The starting design was a 92-residue minibinder directed at a low molecular weight phosphatase family protein from Gammaproteobacteria.

Target sequence: MKILYICTHNRCRSILSEALTNHYGQGLLIARSAGSQPVGEVHPLTLFYLQAAAIATGELSSQSWDDLAEFAPDVVVTVCDSAAAESCPVWFGQSQVIHWPLADPSKINGSDEQVALAFGEAITHIKQRVEQLLVIARQAPEQWPDALALLSHS

Starting binder sequence: QSQGSSSEEAEKFLEAVLEAMNESIREMEEERARKGRKGFSSESVRKVFAKIREAFEESPDVGLSPEEVREVKREVFRKFFRVLREADRRSQ

Folding the sequences together gives this model.
């Protein structure tokens, strides 16, 4: 199953989702990420927490969703509300699009402990989502659209 | 026993890893300043982590227990976290 994660800036949530999906995806899930207005660099704390968890970061980049037209995803997942409201590229219309929002741990303006908690909660949440995606990916591909549509309500 | 020796070895190892990390951090800061950026590039952050990993791999058998190695690793990552956190606050 090929998954494209979308967030406006492609800086934190979509990057975490890509990295954790590829790491825990058991070879059944292949993920990329992009944004409509990419900032061009992955958030340093995103890289920090992935590296601290021994998760590969070498292929992660903040990139335009226009660079991913050849990826041909089975599903596009918007992970922030701003991305869900944006006018998508025409090639998205050939893929199923679901909205599956995440809290943004990079927006916590607090203590070091509060930031660590927010990133830990986001990582735990995404790992749970990867398990749900694995259950779907083990089904026949013709069953994926209906199963994926149910995630947008959880 | 060997408590003083083990503690001294742990401190020497920590200092060696911190020296390698701090050199790489200086390069990261110089790149950011040279490019006129508010924050660090993804590549420069990854290079610091690669330098840290290299320092641990070059000296895997310094007479430290696995627990002592984990404690050194935690301290190194705390110091790097503070560098990244301070830069993030300045970019807010």
């Amino acid at each position: 199953m090929k998954i494209l994660y979308i967030c406006t800036h492609n800086r934190c949530r979509s990057i975490l989702s890509e990295a954790l999906t590829n790491h825990y995806g058991q070879g059944l899930l292949i993920a990329r990420s992009a944004g409509s207005q990419p900032v061009g660099e992955v958030h340093p704390l995103t890289l920090f927490y992935l590296q601290a968890a021994a998760i590969a970061t070498g292929e992660l980049s903040s990139q335009s969703w226009d660079d991913l037209a050849e990826f041909a995803p089975d599903v596009v997942v918007t992970v922030c509300d701003s991305a869900a409201a944006e006018s998508c590229p025409v090639w998205f219309g050939q893929s199923q699009v679901i909205h599956w929002p995440l809290a943004d741990p990079s927006k916590i303006n607090g203590s070091d402990e509060q930031v660590a908690l927010a990133f830990g909660e986001a990582i735990t949440h995404i790992k749970q989502r990867v398990e749900q995606l694995l259950v779907i990916a083990r089904q026949a591909p013709e069953q994926w659209p209906d199963a994926l549509a149910l995630l947008s309500h959880s | 026993q060997s408590q003083g020796s083990s503690s001294e070895e742990a401190e020497k190892f920590l200092e060696a890893v911190l020296e390698a990390m701090n050199e790489s951090i200086r390069e990261m800061e110089e790149e950011r300043a040279r490019k006129g950026r508010k924050g660090f590039s993804s590549e420069s952050v990854r290079k610091v982590f690669a330098k840290i990993r290299e320092a641990f791999e070059e000296s895997p058998d310094v007479g430290l227990s696995p627990e002592e190695v984990r404690e050194v690793k935690r301290e190194v990552f705390r110091k790097f976290f503070r560098v990244l956190r301070e830069a993030d606050r300045r970019s807010q």

The binder rested its second and third helices against the target's Pro44 to Ala52 stretch, with Phe49, Phe77, Phe80, Phe81 and Leu84 gathered around target Phe48. On one flank, binder Arg37 and Ser42 engaged target Glu41; on the other, binder Arg85 and Arg89 formed salt bridges with target Asp112. All structures and outcomes here came from computation, and no affinity was measured.

## Candidate 1: Phe81→Met

Binder Phe81, in the third helix, lay against target Leu45, Phe48, Tyr49 and Asp112. Mutating it to methionine left the predicted hold on the target looser than the starting design's.

Met81 kept target Phe48 and Asp112 and reached Val115, but gave up Leu45 and Tyr49. Binder Arg82 replaced Arg89 as a partner for target Asp112, while binder Arg85 gained target Leu45 and the Ser111 backbone. The flexible chain may have fitted poorly beside target Tyr49.

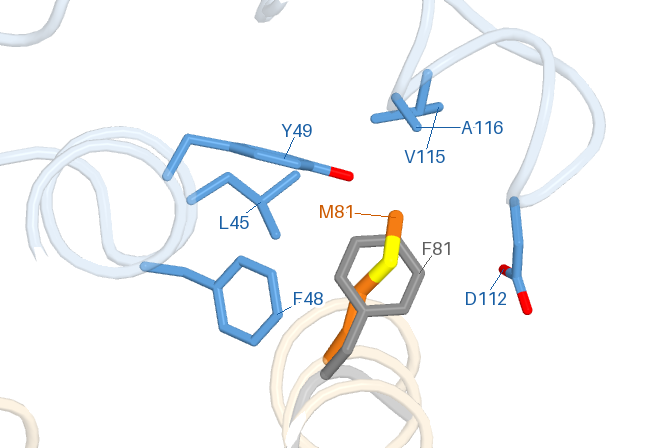
Phe81→Met near target Leu45, Phe48, Tyr49, Asp112 and Val115, with the old side chain gray, the new one orange and target residues blue. Throughout, dashed lines are the polar contacts of just the one model drawn; the text follows the consensus of the predictions, so the two can differ.

## Candidate 2: Phe77→Tyr

Binder Phe77, also in the third helix, touched target Phe48 and Ala52. With tyrosine there, the binder ended up binding worse in the prediction.

Tyr77 retained only target Phe48. Its hydroxyl found no hydrogen-bond partner on the target and may have pushed the ring away from the small, nonpolar Ala52.

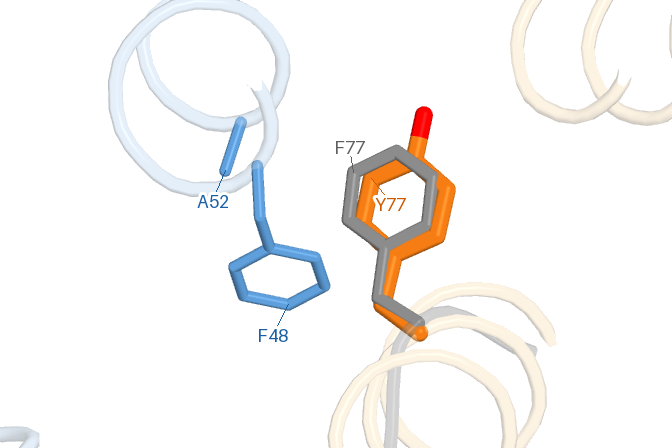
Phe77→Tyr beside target Phe48 and Ala52.

## Candidate 3: Ala33→Glu

Binder Ala33, in the first helix, had no consistent contact with the target. When it became glutamate, predicted engagement was preserved.

Glu33 likewise stayed clear of the target, probably too distant for its charge to matter. The mutation was not retained.

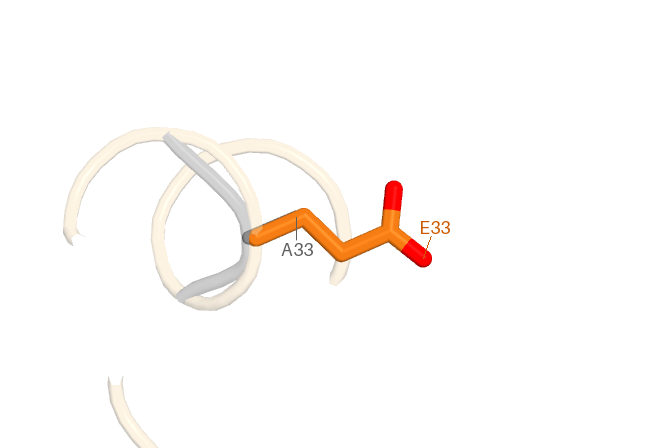
Ala33→Glu, with no target residue close enough to be drawn.

## Candidate 4: Phe49→Arg

Binder Phe49, in the second helix, leaned on target Phe48 and Gln51. Substituting arginine greatly weakened predicted binding.

No reliable bound arrangement emerged, so new contacts could not be assigned. A long, positively charged side chain may have been hard to accommodate beside target Phe48, with no acidic partner at hand.

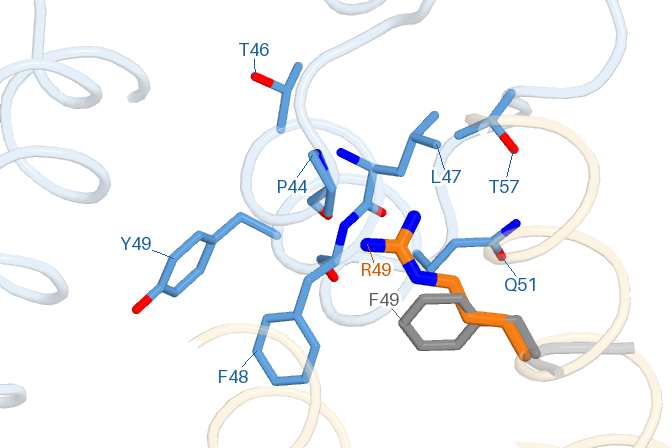
Phe49→Arg laid onto the earlier design's pose, near target Leu47, Phe48 and Gln51.

## Candidate 5: Ser41→His

Binder Ser41, in the loop before the second helix, only grazed target Glu41. Histidine here left the modelled hold far looser than the working design's.

His41 hydrogen-bonded to target Glu41 and binder Arg82 gained a salt bridge to target Asp112, while binder Arg46 stopped resting on target Thr57. These changes did not explain so large a drop, though the bulkier residue may have disturbed the start of the helix.

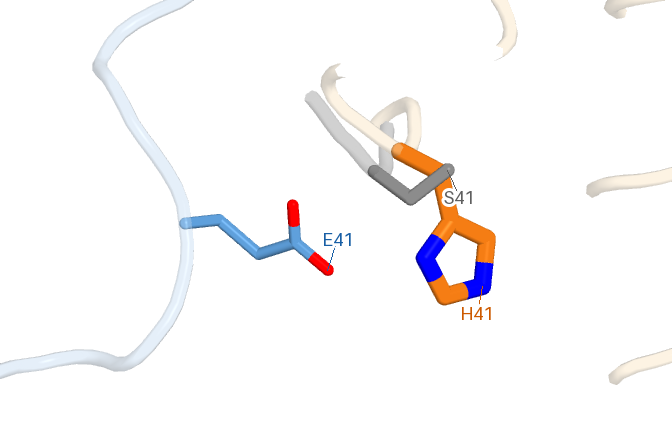
Ser41→His next to target Glu41.

## Candidate 6: Arg85→Leu

Binder Arg85, in the third helix, formed a salt bridge with target Asp112 and a hydrogen bond to the Gly110 backbone. With leucine instead, the binder was predicted to bind far worse.

The model could not place this candidate with confidence. Leucine can make neither polar interaction, so the mutation probably removed an anchor on this flank.

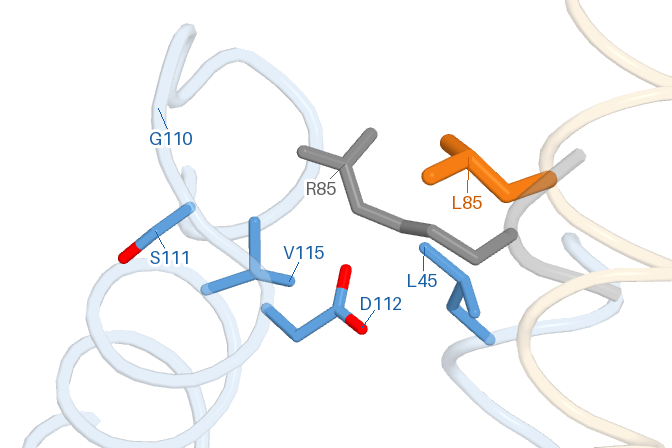
Arg85→Leu near target Leu45, Gly110 and Asp112.

## Candidate 7: Ser42→Met

Binder Ser42, in the second helix, hydrogen-bonded to target Glu41 and the Val42 backbone. When the binder took on methionine here, its predicted engagement was severely impaired.

Met42 kept a backbone hydrogen bond to target Glu41 and spread across Val42, Leu47, Leu60 and Ser61, and binder Arg37 added packing against target Glu41. However, serine's other hydrogen bonds vanished, and binder Arg46 lost target Thr57 and Leu60. The extra bulk apparently displaced a polar network that it could not replace.

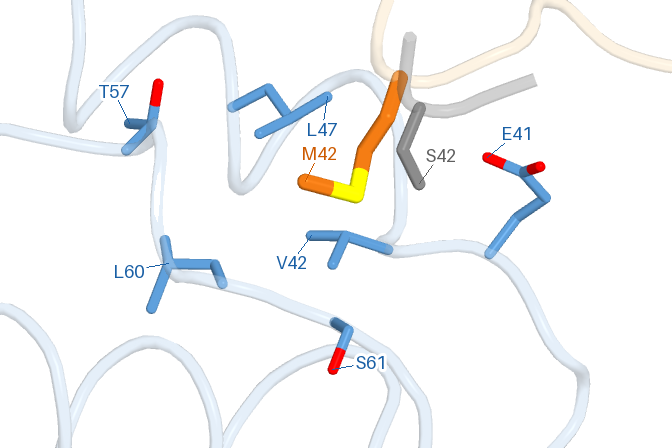
Ser42→Met among target Glu41, Val42, Leu47, Leu60 and Ser61.

## Candidate 8: Phe49→Met

Binder Phe49, against target Phe48 and Gln51, was next mutated to methionine. This left predicted binding essentially unchanged.

Met49 kept both contacts and added target Ala52, while binder Phe81 reached target Val115. An aromatic ring seemed dispensable here, but the working design kept Phe49.

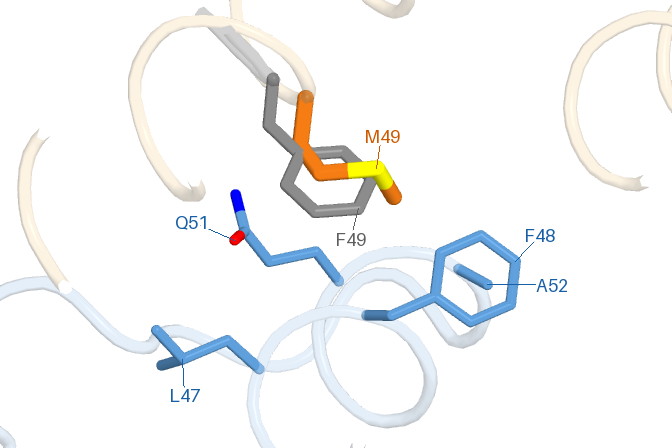
Phe49→Met beside target Leu47, Phe48, Gln51 and Ala52.

## Candidate 9: Phe49→Asn

The same binder Phe49, packed against target Phe48 and Gln51, became asparagine. The predicted hold stayed about as it was.

Asn49 left target Phe48 but stayed against Gln51, hydrogen-bonding to it through the binder backbone and also to the target Leu47 backbone. Binder Phe77 lost target Ala52. Hydrogen bonds probably offset the lost packing, suggesting that arginine's problem had been charge or length rather than polarity. Phe49 was again kept.

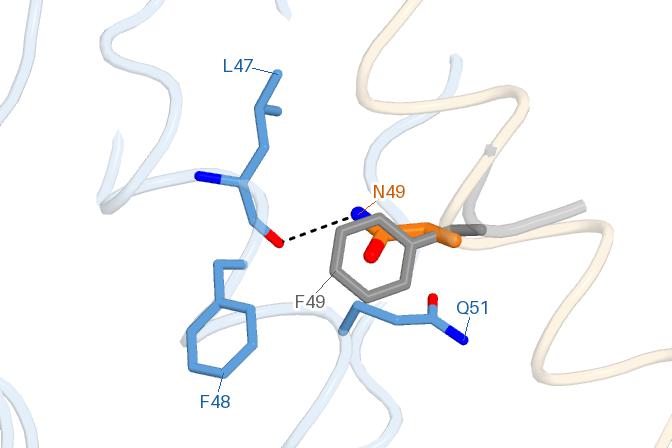
Phe49→Asn beside target Leu47, Phe48 and Gln51.

## Candidate 10: Arg53→Ile

Binder Arg53, in the second helix, made only a glancing contact with target Gln51. With isoleucine there, the binder ended up binding far worse in the model.

Ile53 had no lasting target contact, and binder Phe81 gained target Val115. The contacts did not account for the loss; arginine may have supported the helix or the overall charge balance.

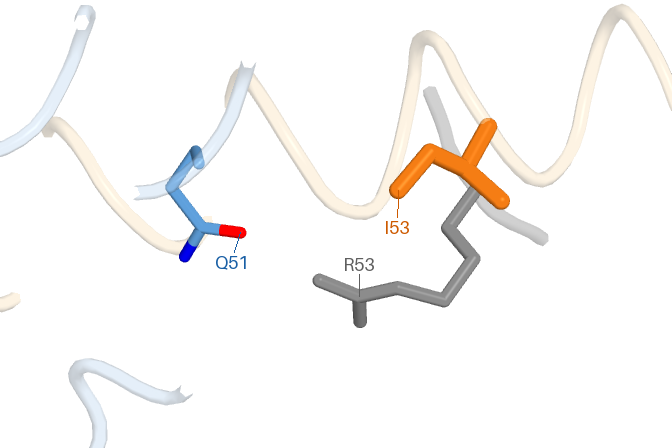
Arg53→Ile near target Gln51.

## Candidate 11: Phe81→Leu

Binder Phe81, against target Leu45, Phe48, Tyr49 and Asp112, was mutated to leucine. Predicted engagement was enhanced, and this became the working design.

Leu81 touched just target Phe48 and Tyr49. Binder Arg85 gained target Leu45 and binder Arg89 lost its salt bridge, but both changes had also accompanied methionine. More plausibly, compact leucine helped by staying against the two aromatic rings while withdrawing from the charged target Asp112.

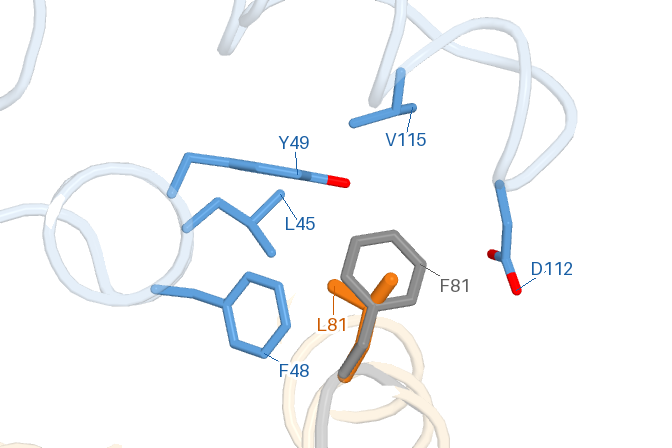
Phe81→Leu near target Leu45, Phe48, Tyr49 and Asp112.

## Candidate 12: Arg85→Leu alongside Leu81

In the new working design, binder Arg85 lay against target Leu45 and Val115 while still bonding to Asp112 and the Gly110 backbone. Replacing it with leucine sharply weakened predicted binding.

Leu85 touched only target Leu45. The drop in both backgrounds suggested that nonpolar packing could not substitute for arginine's reach and polar bonds.

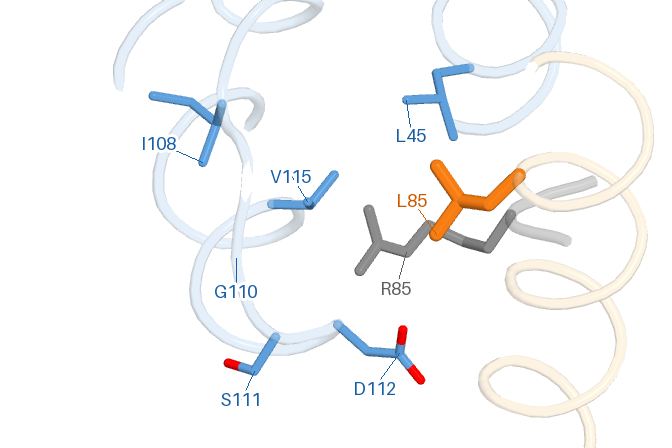
Arg85→Leu near target Leu45, Gly110, Asp112 and Val115.

## Candidate 13: Arg46→Asn

Binder Arg46, in the second helix, rested on target Thr57 and hydrogen-bonded to the Leu60 backbone. Asparagine left the predicted hold tighter and was carried forward with Leu81.

Asn46 gave up target Leu60 but stayed against Thr57, hydrogen-bonding to both its side chain and its backbone. Binder Phe77 gained target Gln51, while binder Phe80 eased away from target Phe48. The short amide, able to donate and accept hydrogen bonds, probably matched threonine better than a long, mobile arginine.

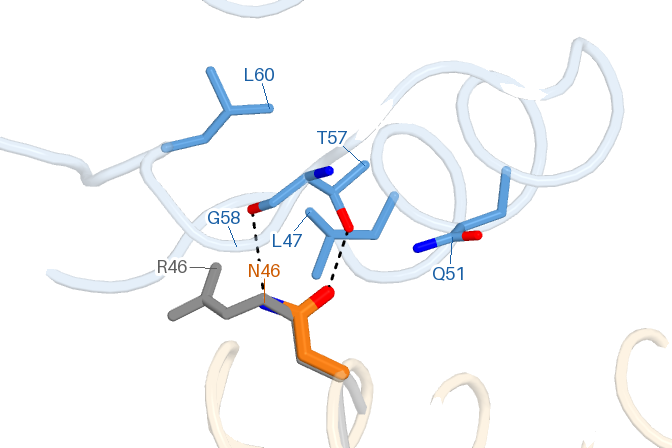
Arg46→Asn near target Thr57, Gly58 and Leu60.

## Candidate 14: Phe80→Arg

Binder Phe80, in the third helix, now only brushed target Phe48. With arginine in its place, the binder was expected to bind far worse than the working design.

The prediction settled on no trustworthy arrangement. Phe80 may have supported the binder's own core and the nonpolar cluster around target Phe48, both poor settings for a charge.

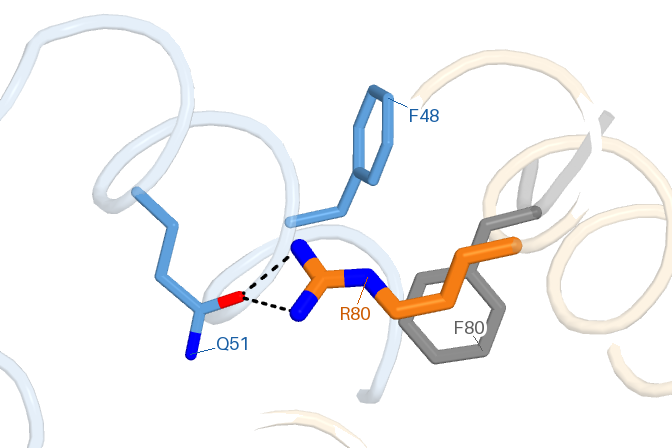
Phe80→Arg near target Phe48 and Gln51.

## Candidate 15: Asp88→Glu

Binder Asp88, in the third helix, hydrogen-bonded to target His43. When it was lengthened to glutamate, predicted engagement was preserved.

Glu88 only skimmed target His43, Leu45 and Ser106, suggesting that the hydrogen bond had contributed little. The working design kept Asp88.

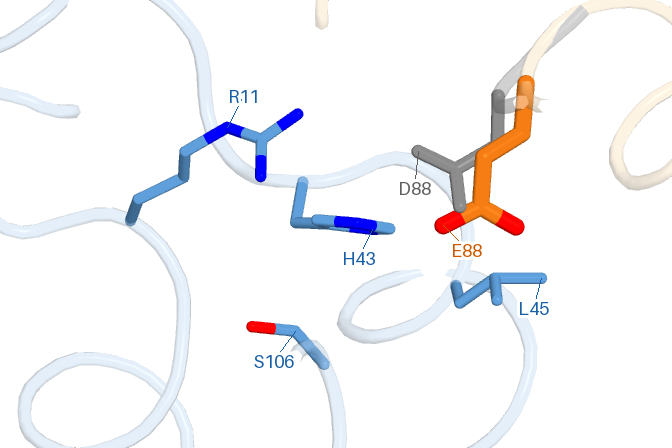
Asp88→Glu near target His43, Leu45 and Ser106.

## What the predictions favored

The best design combined Phe81→Leu and Arg46→Asn. Its interface was modelled with confidence, and its predicted binding was far better than the starting design's.

Final binder sequence: QSQGSSSEEAEKFLEAVLEAMNESIREMEEERARKGRKGFSSESVNKVFAKIREAFEESPDVGLSPEEVREVKREVFRKFLRVLREADRRSQ

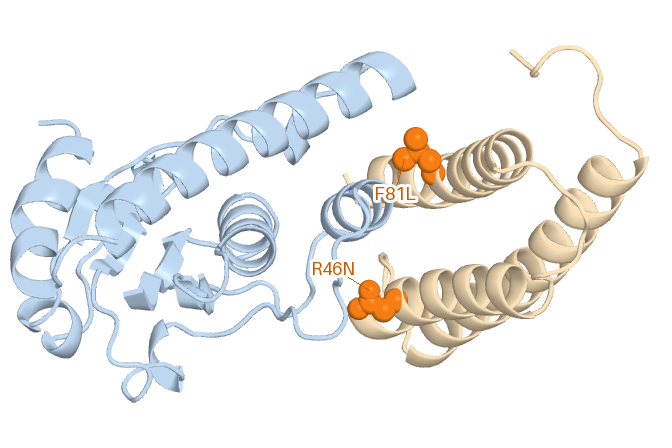
The final complex, with the target pale blue, the binder pale orange and the side chains changed by Arg46→Asn and Phe81→Leu as orange spheres.

The predictions favored a nonpolar center around target Phe48, supplied by binder Phe49, Phe77, Leu81 and Leu84, with binder Val45 against target Pro44 and Leu47. Binder position 81 preferred leucine to phenylalanine or methionine, and position 77 preferred phenylalanine to tyrosine. Position 49 also accepted methionine or asparagine, and position 88 took either acidic residue.

On the flanks, the models favored specific polar partners: small binder Ser42 for target Glu41 and Val42, binder Asn46 for target Thr57, and binder Arg85 for target Gly110 and Asp112. They argued against arginine at binder positions 49 and 80, added bulk at 41 and 42, and trading Arg53 or Arg85 for a branched nonpolar residue, even where the original side chain hardly touched the target.